Side-chain swaps in a minibinder against a YdhG-like protein

The target is a YdhG-like domain-containing protein from Proteiniclasticum.

Target sequence: MKTCKKCGTAYEKEKGHVCEVEKKEVESYILSQREEIQPLLREIRETILSAVPGAYEKISWKMPTFYKTHDIIHFAAFKNHWGLYPGPVAIEHFKERFEGLTYSKGAVQFPYDRPLDKKLIYDMTRWCHETGNHH

Starting binder sequence: MSLREFRRYVAEIRRLAAQMSPRIERQMEGFVNEALRRAGSPKQFAHHAAAAATFIYDEVLDDADDLTPAEKARDLRLIDEALDVQDRIQRN

Predicted complex (target, then binder):
Amino acid sequence: MKTCKKCGTAYEKEKGHVCEVEKKEVESYILSQREEIQPLLREIRETILSAVPGAYEKISWKMPTFYKTHDIIHFAAFKNHWGLYPGPVAIEHFKERFEGLTYSKGAVQFPYDRPLDKKLIYDMTRWCHETGNHH
Amino acid sequence: MSLREFRRYVAEIRRLAAQMSPRIERQMEGFVNEALRRAGSPKQFAHHAAAAATFIYDEVLDDADDLTPAEKARDLRLIDEALDVQDRIQRN
């Protein structure tokens, strides 16, 4: 039996816990961004959640972070792009699908003027979850 | 990995951070400290530090209007070197 440090709810470690404070932190993150990208960020969040039913969400490293036992994936909004942070193994696995996108060892960048590629986000998220190779 | 080897890698990351622009250095140091607090093992440290360092890389690339082009180029190289150190921790 554990007690959540954020909300104080008691829970069984094996079953996990949906922390409403952590979820509200992610909602607040989205609301803190400029208004024109908020719908996009909500679509990204919903796409990630759809790929891992029952995933939890929190803010880590200043980023929306989606997790179960371990962190699965993050995203972050910047001035000229948003980034998906699936970890370096996922970047190597999916890089053939990045079609001119800028990427680094741990992240891929999506300019705001490109259409949202929900299938890529979904596939990367599921892969990170199913394989455990999300770092 | 021995505790001594781990400490050497962390010291290398801190040494790289010390060469960065002051704001980026503070952010890197803060994330290293937090990763050390959260991690129960060198691999957990590397996992957290890689996520944090990659975030800082992207912030420098896109959102660091306070940096000159030369400062950006230097800081991006140094962050990339720190990511290489973190990768070595992950592999060992």

All structures and binding changes described here are computed predictions, not laboratory observations.

What happens when the binder takes D63→Y, D80→Q and D84→Q, given that D63 touches target F78 and K79 and the other two form salt bridges with target K105? Predicted binding is greatly reduced, so the start remains the running best. The variant has no reliable bound structure, but removing three acids near target lysines may cost attraction.

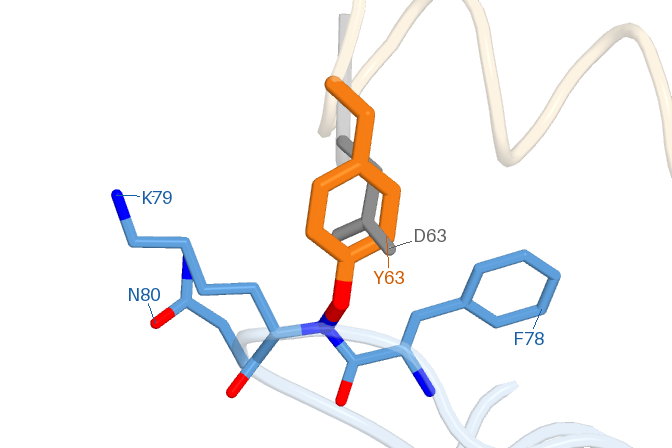
Binder D63→Y near target F78, K79 and N80, with the old side chain gray, the new one orange and target residues blue. Here and below, any dashes link polar atoms that lie close in one sampled model; a bond that most other predictions lack is treated as absent in the text.

How do A35→L, Y57→W and D58→E fare, where A35 grazes target W61, Y57 grazes target S104, and D58 hydrogen-bonds to target Y85 and Q109? This variant is predicted to bind far worse. It cannot be placed with confidence, so crowding by three larger side chains is only a guess.

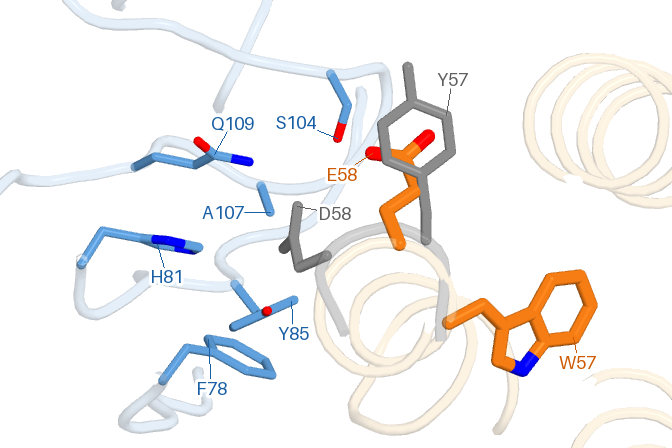
Binder D58→E and Y57→W, laid onto the earlier design's pose, near target Y85, S104 and Q109.

Binder R38 and A52 lie against target W61, and binder H47 against target H135, so what follows from R38→E, H47→N and A52→E? The set is predicted to be strongly deleterious. No dependable pose emerges, though two new acids plausibly suit the tryptophan's surroundings poorly.

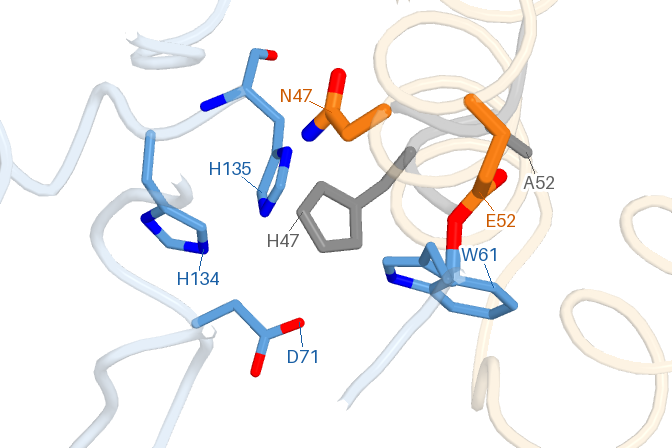
Binder H47→N and A52→E with target W61, D71, H134 and H135.

What about F31→I beside target W61 and K62, T54→Y beside target Y85, G106 and A107, and D63→T beside target F78 and K79? Predicted binding is sharply reduced. Isoleucine hardly reaches target W61, tyrosine trades target A107 for K105, and threonine lacks the hydrogen bond to the target K79 backbone. Any of these could contribute.

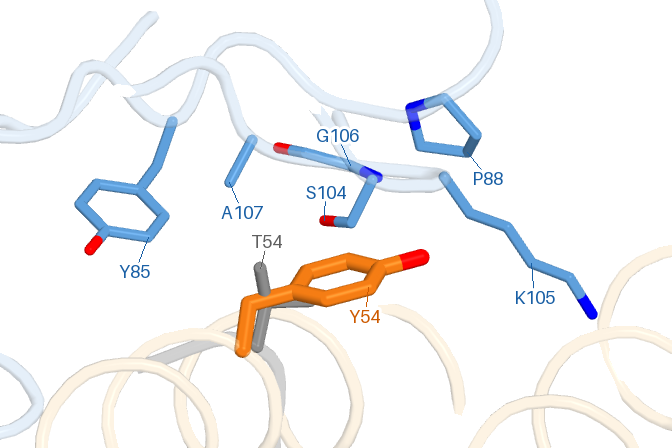
Binder T54→Y with target Y85, K105, G106 and A107.

Does F31→I fare differently alongside Y57→W, at a light contact with target S104, and E59→D, where the glutamate rests on target F78? It too is predicted to bind much worse. Tryptophan settles against target S104, but the shorter binder I31 and D59 only brush target W61 and F78, suggesting a cost to uncovering those rings.

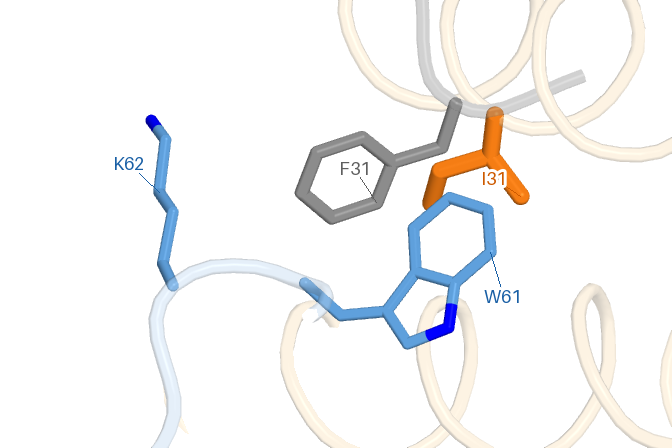
Binder F31→I with target W61 and K62.

What if F31→Y and A52→V, both at target W61, accompany T54→Y at target Y85, G106 and A107? Predicted binding is reduced. Target W61 stays covered, and binder Y54 adds contacts, including a hydrogen bond to the target G106 backbone. Binder D80 loses its salt bridge, but otherwise the contacts do not explain the decline.

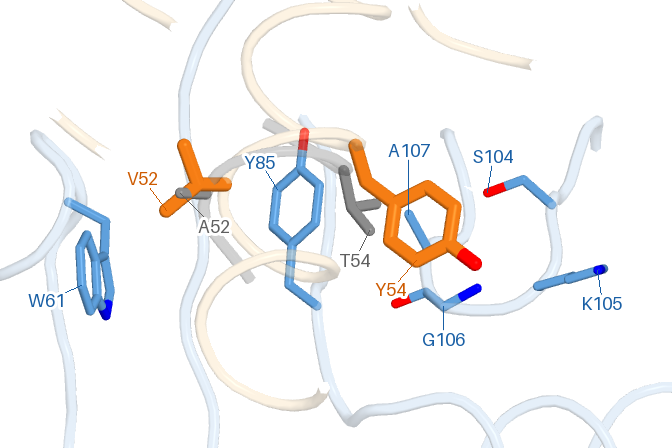
Binder T54→Y and A52→V with target W61, Y85 and G106.

How does the binder respond to H48→D at target W61, D63→S at target F78 and K79, and D80→L at target K105? The swaps are predicted to be deleterious. Binder D48 sits near the like-charged target D71, serine keeps only the backbone hydrogen bond, and both salt bridges to target K105 disappear. Poorer charge matching may be responsible.

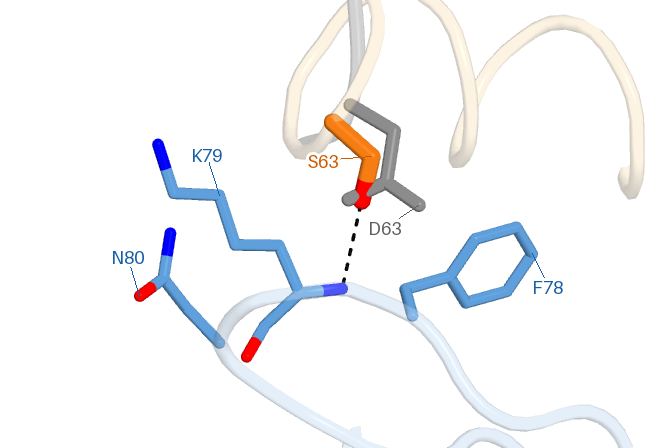
Binder D63→S with target F78, K79 and N80.

What comes of Q27→L, T54→S and D63→E, where Q27 skims target K62, T54 meets target Y85, G106 and A107, and D63 meets target F78 and K79? Predicted binding is improved, and all three swaps enter the running best. Leucine still skims target K62, serine stays against target Y85 and G106, and glutamate preserves the aspartate's charge and contacts. Serine may fit more easily against the target loop, though no swap is tested alone. Binder L83 now touches target K105, while binder D80 loses its salt bridge, which therefore seems dispensable.

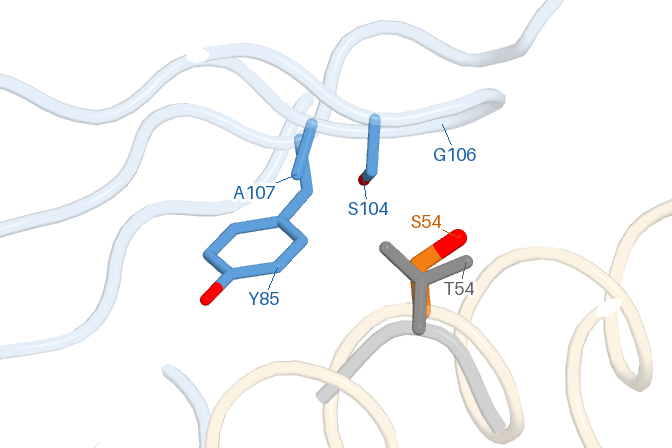
Binder T54→S with target Y85, S104, G106 and A107.

On this new background, what do H48→D at target W61, A51→I at target H74, and E59→F, now only grazing target F78, do together? The variant is predicted to bind better and becomes the running best. Binder I51 spans target H74 and G87, binder F59 lies on target F78, and binder D48 still touches target W61. Added nonpolar packing is a likely reason. H48→D has appeared in both a loss and a gain, so its own effect is unclear.

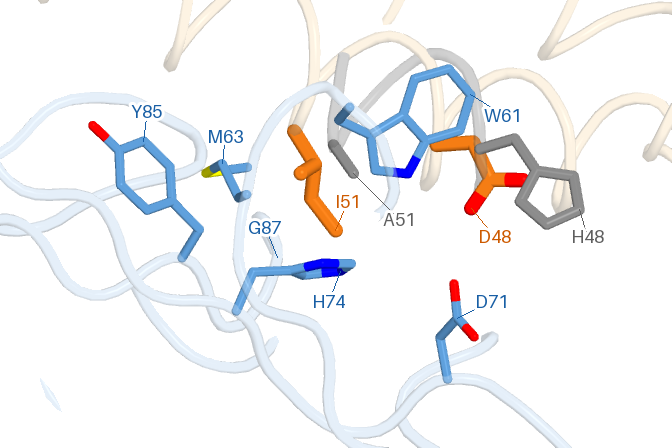
Binder A51→I and H48→D with target W61, D71, H74 and G87.

What is the effect of F31→V at target W61 and K62, A50→H at target P88, and I51→Y at target H74 and G87? Predicted binding is greatly reduced. Histidine keeps its contact and tyrosine reaches target Y85 and H134, but valine scarcely meets target W61. Binder R38 also loses a salt bridge to target D71, and binder S54 a hydrogen bond to target G106. These losses probably outweigh the additions.

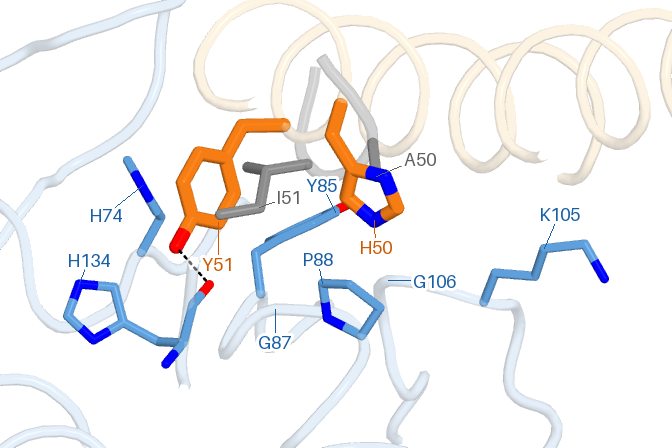
Binder I51→Y and A50→H with target H74, Y85, P88 and H134.

Binder E34 leans on target W61, while binder Q44 hydrogen-bonds to target H134 and binder D58 to target Y85 and Q109, so how do E34→Q, Q44→E and D58→L turn out? They are predicted to be highly deleterious. Binder Q34 keeps its contact, but E44 has no steady partner. Leucine occupies the aspartate's site without its hydrogen bonds, probably leaving the target's polar groups unsatisfied.

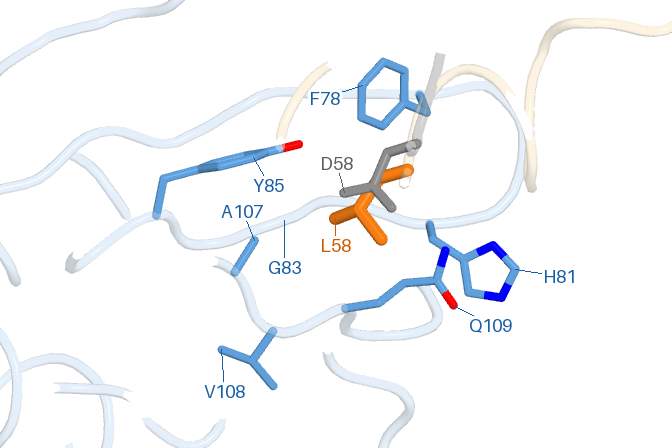
Binder D58→L with target F78, Y85, A107 and Q109.

What about R38→L at target W61 and D71, Q44→L at target H134, and D62→Y, where the aspartate hydrogen-bonds to target K79, N80 and H81? The design is predicted to bind far worse. Binder L38 disengages, L44 shifts to target H70, and tyrosine rests on target H81 and Q109 with no hydrogen bonds. Losing the aspartate's network likely accounts for part of the drop.

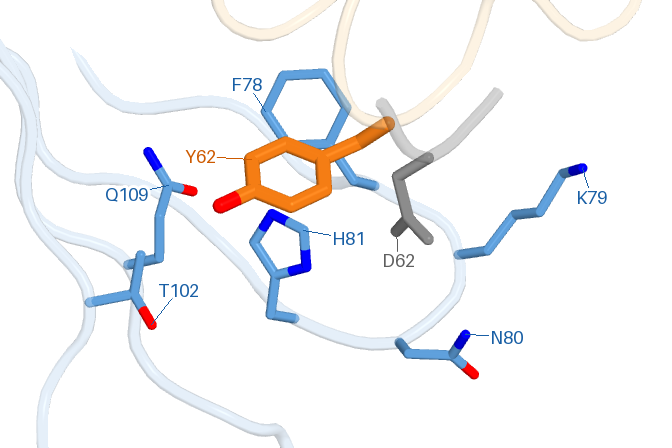
Binder D62→Y with target K79, N80, H81 and Q109.

Does it matter if E34→A shortens a side chain on target W61, while L83→F and D87→N alter a firm and a faint contact with target K105? Predicted binding is reduced. Alanine and phenylalanine keep the same partners, and asparagine has none. The contacts explain little, although removing two acids may weaken attraction to nearby target lysines.

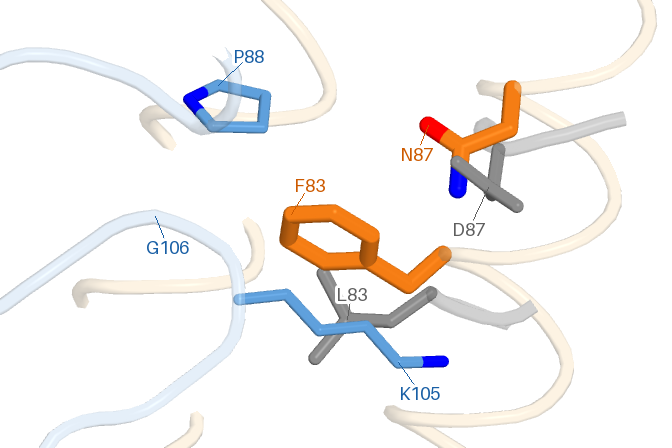
Binder L83→F and D87→N with target P88, K105 and G106.

Where do F59→A at target F78, E63→D at target F78 and K79, and D84→E at the fringe of target K105 lead? Predicted binding is essentially unchanged, and the running best stays. Alanine still touches target F78, while binder D63 largely withdraws. New salt bridges from binder E84 and D87 to target K105 may compensate, and a ring at binder position 59 appears optional.

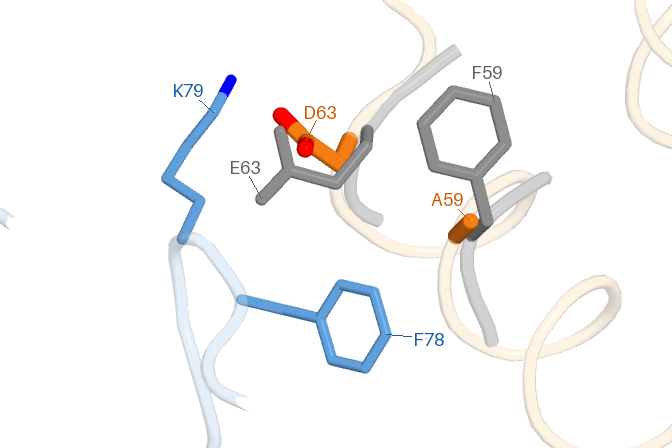
Binder E63→D and F59→A with target F78 and K79.

How does a trial of H47→N at target N133, D48→K at target W61, and F55→D among target K62, M63, A76 and F78 go? Predicted binding is reduced by a wide margin. Asparagine moves to target H134 and H135 and lysine stays on target W61, but aspartate retains only target M63. A small charged group is probably a poor substitute for a ring in this largely nonpolar pocket.

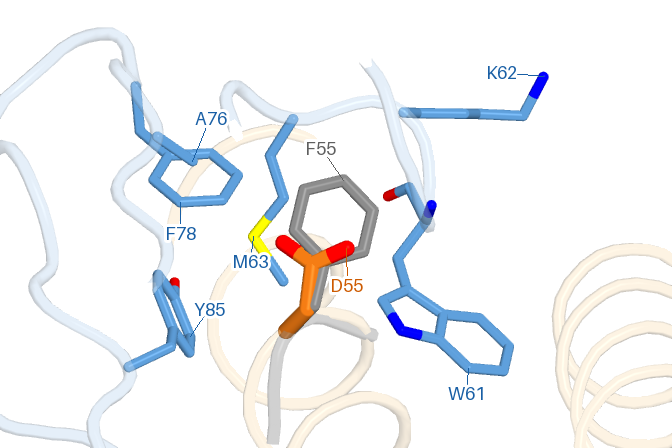
Binder F55→D with target K62, M63, A76 and F78.

What results from F31→I at target W61 and K62, R38→G at target W61 and D71, and L83→M at target K105? The variant is predicted to bind worse. Methionine keeps its contact, but isoleucine misses target K62 and glycine holds nothing. Thinner packing around target W61 and the missing salt bridge are plausible causes, and glycine may also loosen the helix.

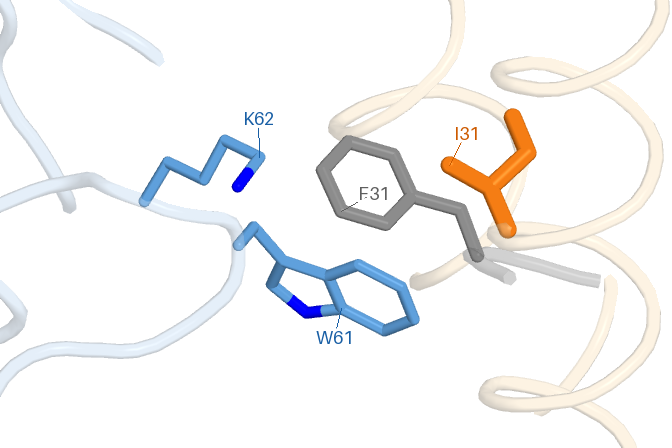
Binder F31→I beside target W61 and K62.

The best design overall carries Q27→L, H48→D, A51→I, T54→S, E59→F and D63→E, and is predicted to bind far better than the start.

Its sequence: MSLREFRRYVAEIRRLAAQMSPRIERLMEGFVNEALRRAGSPKQFAHDAAIAASFIYDFVLDEADDLTPAEKARDLRLIDEALDVQDRIQRN

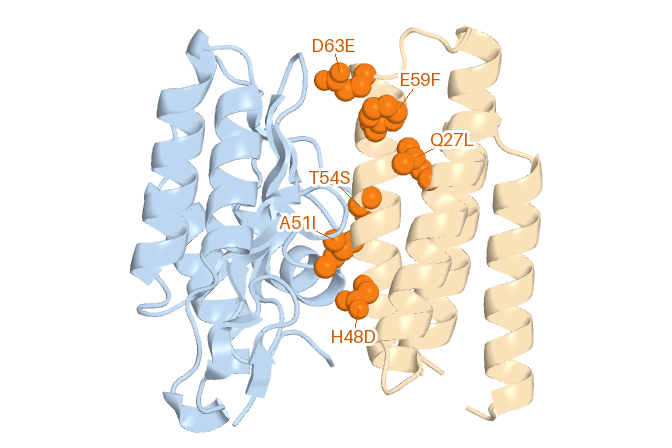
The whole final complex, with the target pale blue, the binder pale orange and side chains that differ from the start as orange spheres.

So what does this target want from a binder? Because swaps come in groups, each preference is an inference. The predictions favor aromatic packing, with binder F31 on target W61 and K62 and binder F55 between target M63, A76 and F78. They also favor short acids that accept hydrogen bonds, with binder D58 facing target Y85 and Q109 and binder D62 facing target K79, N80 and H81.

Around that core, they favor a binder with arginine at 38 for target W61 and D71, isoleucine at 51 for target H74 and G87, a small polar residue at 54, and an acid at 63 near target K79. They argue against shrinking binder F31, putting charge at 55, placing tyrosine at 54, or replacing the aspartates at 58 and 62, even when the substitute reaches new target residues.